Redesigning a nanobody against a Fictibacillus DUF3221 protein

The target, a DUF3221 domain-containing protein from Fictibacillus: MRYALILITINMLLFGCSSTTFFEGELLENKKVHLIVDCSDEVNRGENNVKDLGYLCKVVVTVKTVFLNENSEKINSEQLQNGANLKIVLYGPSKISKNVESREVEAKEIHMLTD

The starting nanobody: QVQLVESGGGLVQAGDSLRLACAASGITDSIIPMGWFRQAPGKEREYIARIIWSSGSTYYADSVKGRYTISRDNAKNTAYLQMNSLKPEDTANYYCAALELRETGGRTVFDEYWGQGTQVTVSS

Modelled complex:
């Protein structure tokens, strides 16, 4: 007698959905030891239902943080102007979420982006 | 404490325009975004628009894009919502909101404030 083994495979679509190693956003304030960046697009990634005014990230800057222009040339943090579009590169995968603690992050690299 | 006061609501006909104002008082630090939401009876609160105070950058929900304009008067700490080509579906209580960044004891704190709302009723 042959028993048919029915394997029910649960396909969990694990796209690393809420985690990221970088995000983009507008610089709102440069407080030197940290930046205030509008991270609403990352918090709402894959979502079309916005119920809050928006989301701000505290981007911690250290002596190890590298600042780059759009040509990947090193710059000083003072060259960042409010309103600039930035790419914030993180040290590892992070979930940037509606939870306020998730929106305090340390930057490995900060890149100025072109419009 | 920050207080937000909406004004400019009322009863209008379809096709009319209205201008809402949201005046902020009691600000101790900077307000970064100010914006508008609406809520019709029995429905969830709907995002409408926001403006970034420092840059003037504006953002709109798709449902109102092209019909509504958000603007600001920094000297008065006031945001405005110009609503054109109003439809009965725009009938709702309209709320102003603001996000204030504060620094206390070396900490960065984000406080969210809401007004009490102003009613807009659009009849056909």
């Amino acid at each position: 007698m042959r028993y048919a083994l029915i394997l029910i495979t649960i396909n969990m679509l694990l796209f690393g959905c809420s985690s990221t190693t970088f995000f983009e956003g507008e610089l709102l304030e440069n407080k030197k030891v940290h930046l205030i960046v509008d991270c609403s697009d990352e918090v709402n990634r894959g979502e079309n239902n916005v119920k809050d005014l928006g989301y701000l990230c505290k981007v911690v800057v250290t002596v190890k943080t590298v600042f780059l222009n759009e040509n990947s040339e090193k710059i000083n943090s003072e060259q960042l102007q409010n309103g600039a579009n930035l790419k914030i590169v993180l040290y590892g995968p992070s979930k940037i979420s509606k939870n306020v603690e998730s929106r305090e992050v340390e930057a490995k690299e900060i890149h100025m982006l072109t419009d | 404490q920050v207080q937000l006061v909406e004004s400019g609501g009322g009863l209008v006909q379809a096709g009319d325009s209205l201008r809402l104002a949201c005046a902020a008082s009691g600000i101790t630090d900077s307000i970064i975004p100010m914006g508008w939401f609406r809520q019709a009876p029995g429905k969830e609160r709907e995002y409408i628009a926001r403006i970034i105070w420092s840059s003037g950058s504006t953002y709109y929900a798709d449902s109102v894009k092209g019909r509504y304009t958000i603007s600001r008067d920094n000297a008065k700490n006031t945001a405005y919502l110009q609503m054109n080509s109003l439809k009965p579906e725009d009938t709702a209580n309209y709320y102003c909101a603001a996000l204030e960044l504060r620094e206390t004891g070396g900490r960065t704190v984000f406080d969210e404030y809401w007004g009490q709302g102003t009613q807009v009723t659009v009849s056909s």

The site combined a patch of target strands, carrying hydrophobic L28, I36 and L56 and acidic E26 and D38, with a loop bearing K51, D52 and L53. The nanobody's CDR1 lay against L28, L53 and L56, CDR2 met the acids E26 and D38, and CDR3 covered I36 and L56. Its framework residues F37 and E44 also reached the target loop.

All structures and binding outcomes here came from computation, and none was measured. Residues are numbered sequentially along each chain, without an antibody numbering scheme. Every substitution was made in the nanobody, and each trial was compared with the working design, the best one up to that point.

1. M34->Y/R50->K left predicted affinity about the same. The lysine kept arginine's salt bridge to target D38 and its packing against L53, adding a hydrogen bond to the L53 backbone, while binder position 34 only grazed L53 with either side chain. Other contacts came and went, and the starting sequence remained the working design.

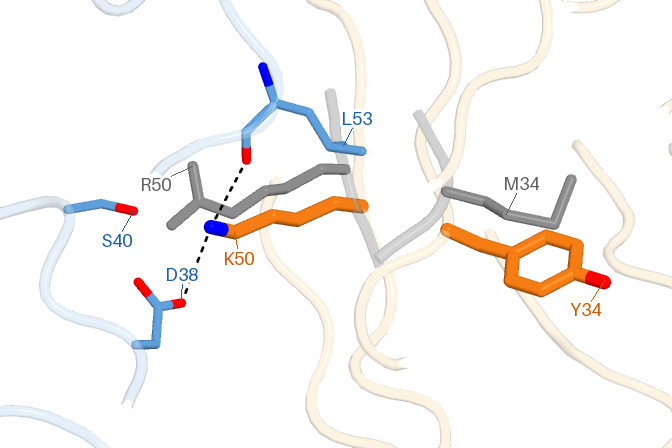
R50->K and M34->Y near target D38, S40 and L53, with old side chains gray, new ones orange and target residues blue. Only one of the repeated predictions is pictured each time, with dashes for its possible hydrogen bonds; some don't hold up in repeat predictions, and the text doesn't count them.

2. E103->N was neither favored nor disfavored by the calculation, and was not kept. The glutamate had formed a salt bridge with target K31, whereas asparagine found no lasting partner. That ion pair apparently contributed little, as is common when water competes for surface charges.

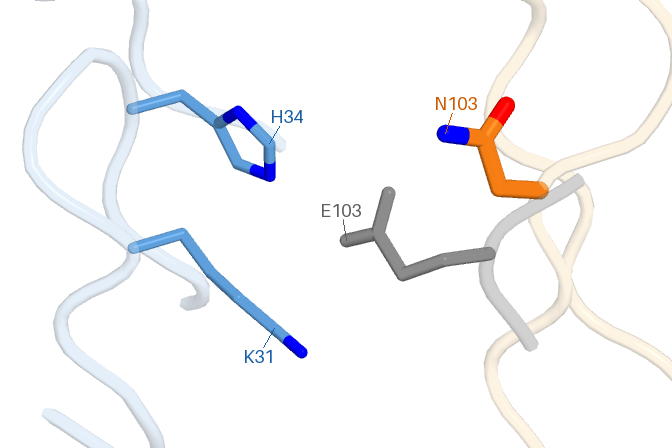
E103->N beside target K31 and H34.

3. R50->Y/L99->F was predicted to diminish binding sharply and was discarded. Binder R50 had paired with target D38 and leaned on L53, while binder L99 had rested on target L56. The variant could not be placed reliably, so its contacts are unknown. Tyrosine cannot supply arginine's charge, but either substitution could have been responsible.

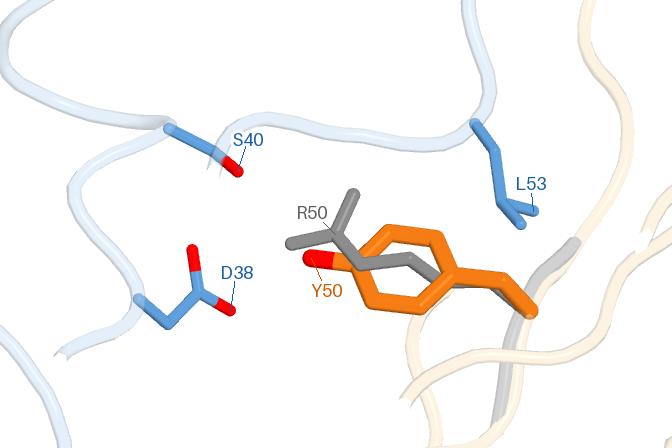
R50->Y laid onto the earlier pose, with target D38, S40 and L53.

4. S30->R ranked about level with the working design. Serine had scarcely reached target E29, and the longer, positive arginine formed a salt bridge with it. The cost of desolvating and ordering a flexible side chain may have cancelled the attraction, and serine stayed.

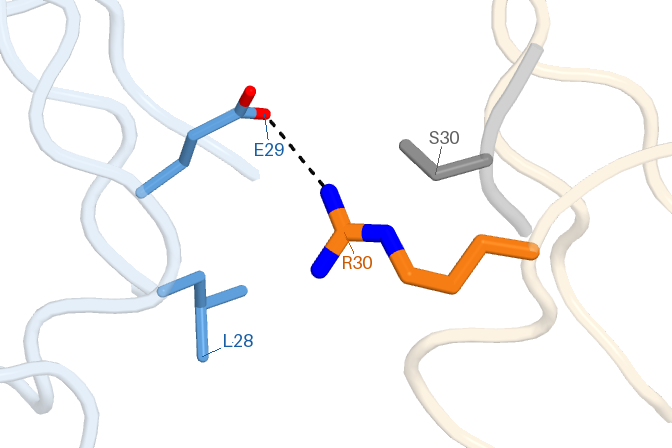
S30->R next to target L28 and E29.

5. S55->T was expected to enhance affinity and entered the working design. Threonine preserved the hydrogen bond from this CDR2 position to target E26 and added packing against E26, N82 and G83. Its extra methyl group probably filled spare room without sacrificing the hydroxyl. Elsewhere, a close approach between like charges, binder E112 and target D52, disappeared from this model.

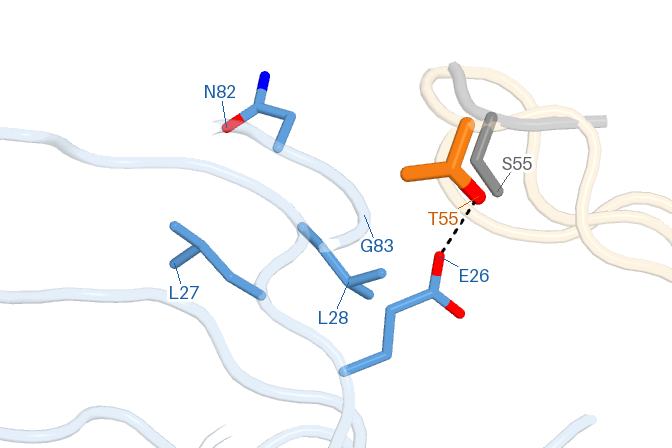
S55->T among target E26, L28, N82 and G83.

6. With A97->H, predicted affinity was far lower, so alanine was retained. This small residue at the base of CDR3 had only brushed target L53, and the histidine variant had no dependable bound arrangement. A residue with little contact may still occupy a space too tight for a ring.

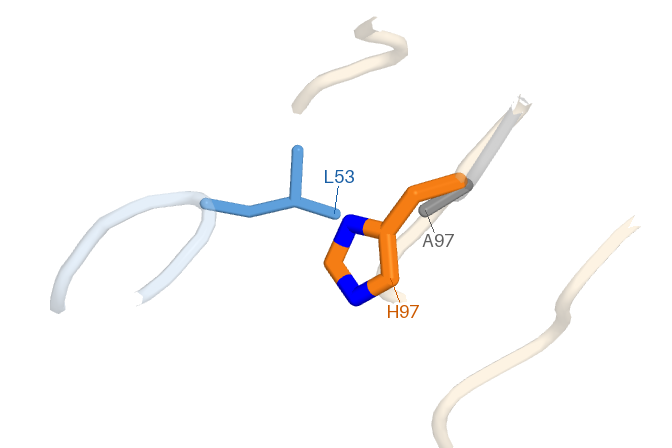
A97->H laid onto the earlier pose, with target L53.

7. G35->F/F110->L was strongly disfavored by the calculation and went no further. Binder G35 had lain just within reach of target L53, and binder F110 had covered target L56. No trustworthy complex emerged afterward. Crowding at position 35 and loss of aromatic surface at 110 are both plausible causes.

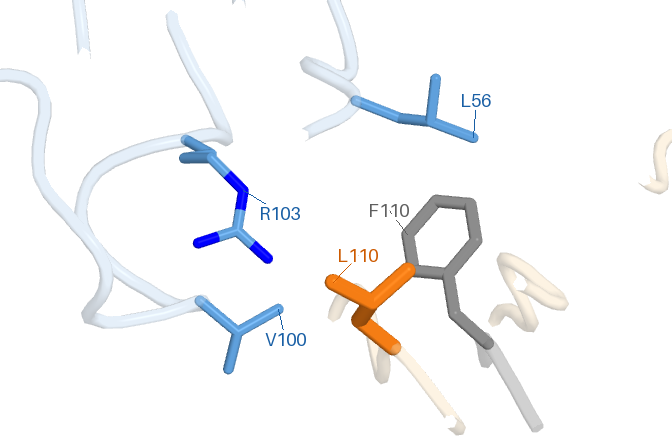
F110->L near target L56, V100 and R103.

8. R50->L/T108->Q ranked far lower and was dropped. Binder R50 had held target D38 through a salt bridge and L53 through packing and a backbone hydrogen bond, while binder T108 had skimmed target H34 and K58. The variant's placement was uncertain. Leucine can make neither of arginine's polar interactions, which suggests a cause, although the glutamine was not tested alone.

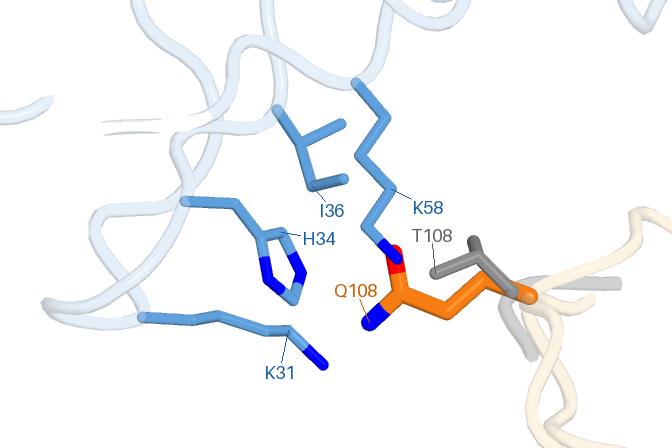
T108->Q laid onto the earlier pose, with target H34, I36 and K58.

9. L99->K made no appreciable difference to predicted binding and was not adopted. Lysine lay against target L53, as leucine had in the working design's model, and added a hydrogen bond to the backbone of G54. Its hydrocarbon stem seems to have stood in for leucine, with the new bond perhaps just repaying the cost of partly burying a charge.

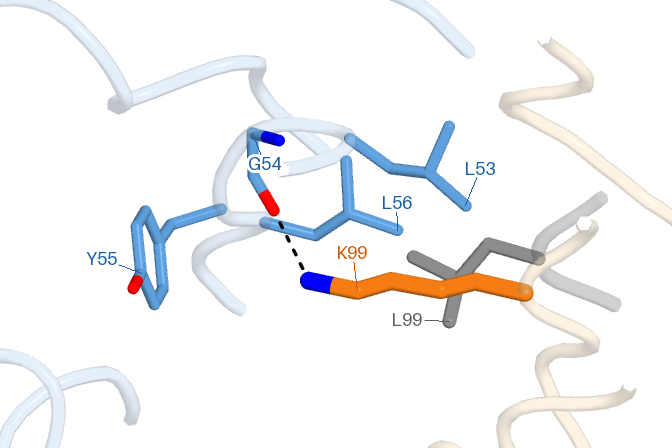
L99->K alongside target L53, G54, Y55 and L56.

10. L99->F, this time alone, was expected to reduce affinity, and leucine stayed. The ring settled on target G54 instead of L53, and the nanobody shifted. Binder R50 lost its packing on target L53, and binder E103 traded target K31 for K58. A rigid ring apparently fitted less easily than leucine or lysine. The milder loss than in trial 3 suggests that R50->Y had added damage there.

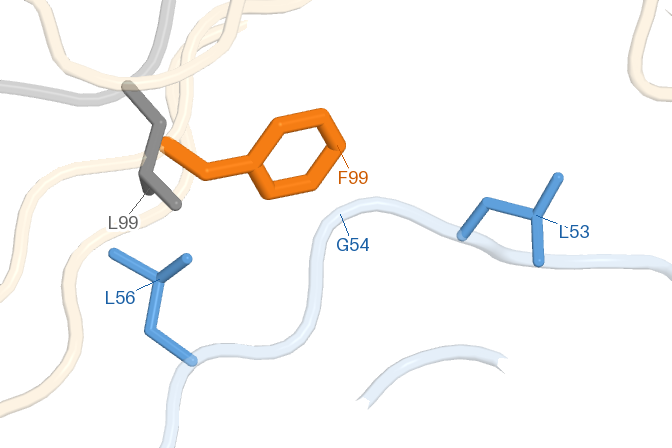
L99->F with target L53, G54 and L56.

11. T108->M was predicted to boost binding and was carried forward. Threonine in this part of CDR3 had made only glancing contact with target H34 and K58, whereas methionine packed against C57 and K58. The longer, flexible, nonpolar side chain probably spanned a gap to the target strand, where even a lysine offers a hydrocarbon stem to rest on.

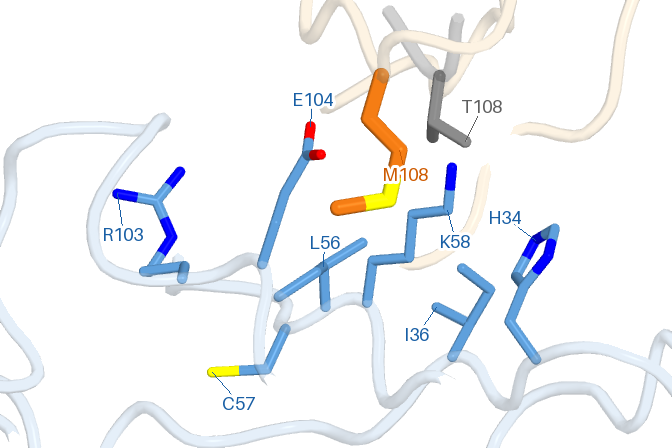
T108->M near target H34, L56, C57 and K58.

12. T55->P was disfavored by the calculation and set aside. Proline still touched target N82 and G83 but gave up both the hydrogen bond and the packing with E26. Taken with the serine and threonine results, this suggests that the position benefits from a hydroxyl as well as a little bulk, though proline may also have strained the loop.

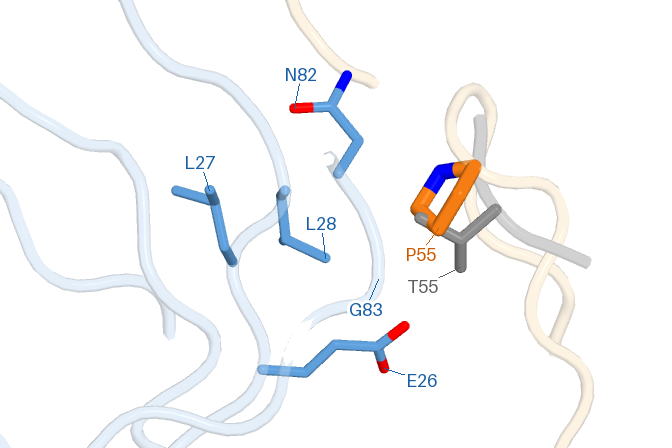
T55->P among target E26, L28, N82 and G83.

13. After M34->I/R107->H, predicted affinity was essentially unchanged, and neither substitution was kept. Binder position 34 remained at the fringe of target L53. Binder R107 had formed salt bridges with target E101 and E104, while histidine hardly reached E104. These ion pairs, too, appeared dispensable.

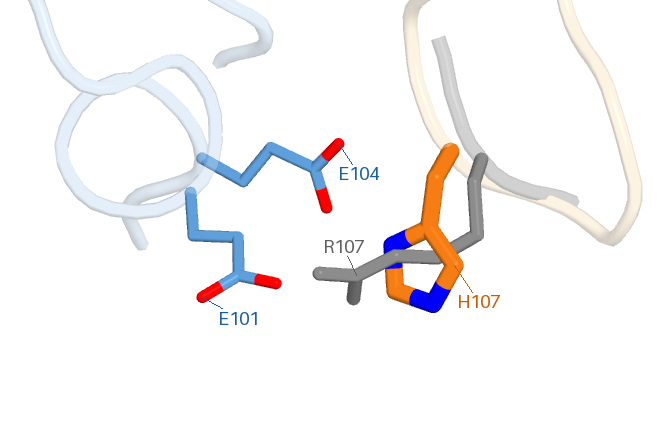
R107->H facing target E101 and E104.

14. L99->I ranked much the same, leaving the working design as it was. Leucine had been resting on target L56 in the latest model, and isoleucine turned to L53. Exchanging one hydrophobic contact for a similar one was presumably an even trade.

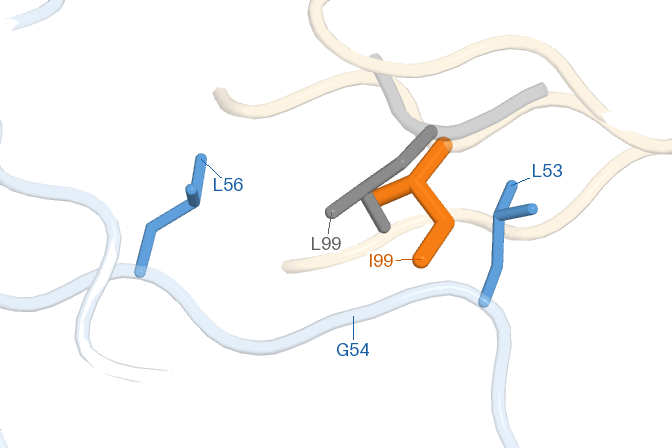
L99->I beside target L53, G54 and L56.

15. A98->N/M108->P was expected to reduce affinity greatly and was rejected. Asparagine, like alanine, only grazed target L53, while proline kept methionine's contact with K58 but lost C57. Binder I32 and L99 also came off target L56, and binder Y59 lost its hydrogen bond to target E26. Such scattered losses suggest a distorted CDR3 unsettling the wider interface, which either substitution might have caused.

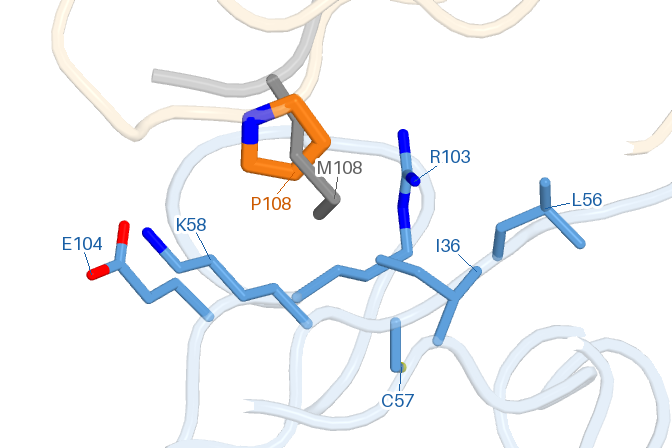
M108->P near target L56, C57 and K58.

16. G35->Y/Y59->M ranked lower and was not retained. The new tyrosine at 35 pressed on target L53, which glycine had scarcely touched, and methionine could not keep the hydrogen bond from position 59 to target E26. The nanobody moved, with its R50 switching from target D38 to E26 and its P33 leaving target L53. Added bulk, the missing hydroxyl or both could explain the result.

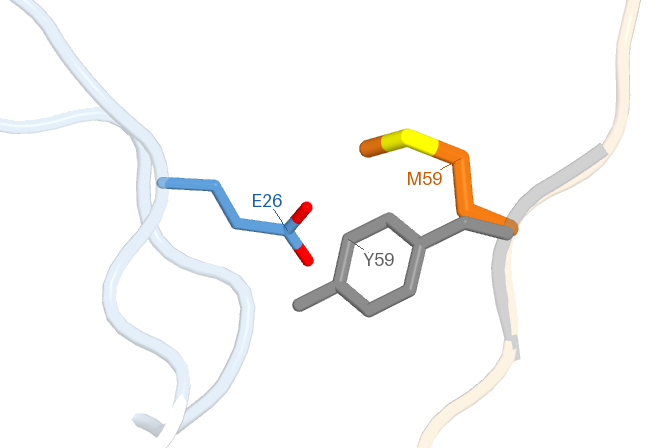
Y59->M and target E26, with the old binder laid onto the new pose.

17. P33->F/L101->Y was strongly favored by the calculation, and both substitutions joined the working design. In CDR1, proline had packed only on target L53, whereas phenylalanine spread over D38, L53, G54 and L56. In CDR3, tyrosine kept leucine's contact with target I36 and extended to L56. Binder M108 also gained target V100 and R103, although binder T55 and L99 lost some packing. The broad rings probably covered the hydrophobic patch more fully, but their separate contributions are unknown.

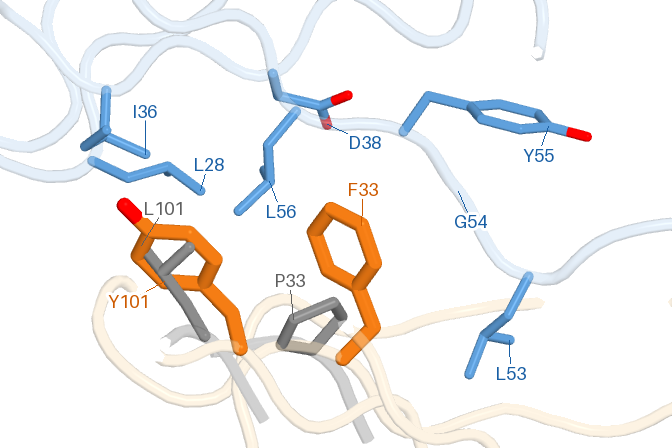
P33->F and L101->Y with target I36, D38, L53, G54 and L56.

18. For R50->L/M108->R, predicted affinity was much lower, and the pair was discarded. It removed the arginine that bridged to target D38 and the methionine that lay on target K58, V100 and R103, and no credible binding geometry was found. Leaving D38 unpaired and bringing a positive charge toward K58 and R103 could both have hurt.

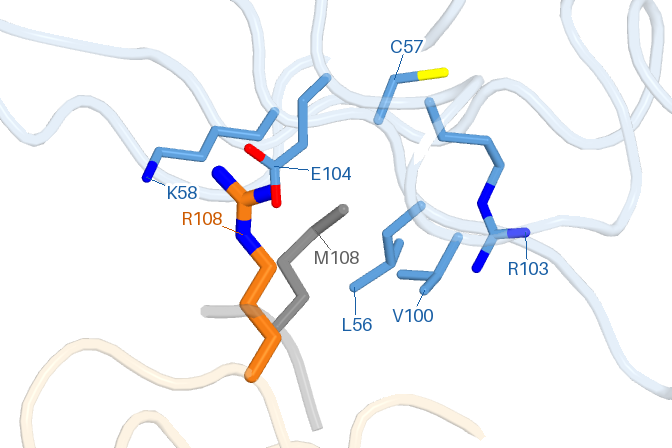
M108->R laid onto the earlier pose, with target K58, V100 and R103.

19. E112->D had little effect on predicted binding and was not taken up. Glutamate had sat close to the likewise negative target D52, and the shorter aspartate made no persistent contact. Easing that repulsion might have been expected to help, and the contacts do not explain why it did not.

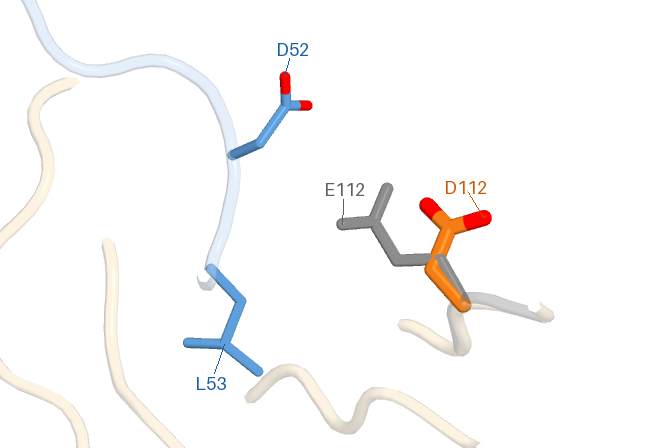
E112->D near target D52 and L53.

The best design overall came from trial 17 and carried P33->F/S55->T/L101->Y/T108->M. It ranked far higher than the starting nanobody, and its interface was predicted with confidence.

Its sequence: QVQLVESGGGLVQAGDSLRLACAASGITDSIIFMGWFRQAPGKEREYIARIIWSTGSTYYADSVKGRYTISRDNAKNTAYLQMNSLKPEDTANYYCAALEYRETGGRMVFDEYWGQGTQVTVSS

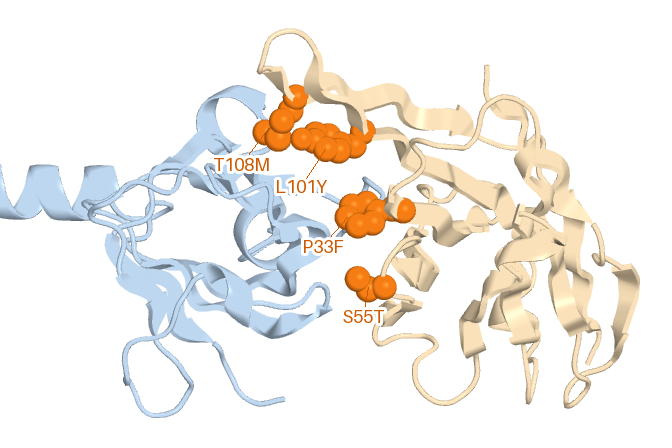
The whole final complex, with the target pale blue, the binder pale orange and the side chains that differ from the start as orange spheres.

For this target, the predictions favor broad coverage of the hydrophobic surface formed by its L28, I36, L53 and L56. Aromatic side chains at binder positions 33 and 101, introduced together, gave the largest computed gain, alongside existing packing from binder I32, F37, I52 and F110. A long nonpolar residue such as methionine at binder position 108 extended that coverage toward target K58, V100 and R103.

They also favor partners for the target acids E26 and D38. Binder T55, S57 and Y59 offered hydroxyls to E26, with threonine the best of the residues tried at 55. Opposite D38, binder position 50 appeared to need a positive charge: arginine and lysine both served, and every variant with a neutral residue there ranked far lower, though each carried a second substitution. Adding or removing salt bridges at binder positions 30, 103 and 107 made little predicted difference.

The predictions argue against rings at binder positions 97 and 99, close to target L53, and against proline at 55. With less certainty, since these came only in pairs, they also discourage bulky residues at binder position 35, asparagine at 98, proline, glutamine or arginine at 108, and giving up the binder's Y59 or F110.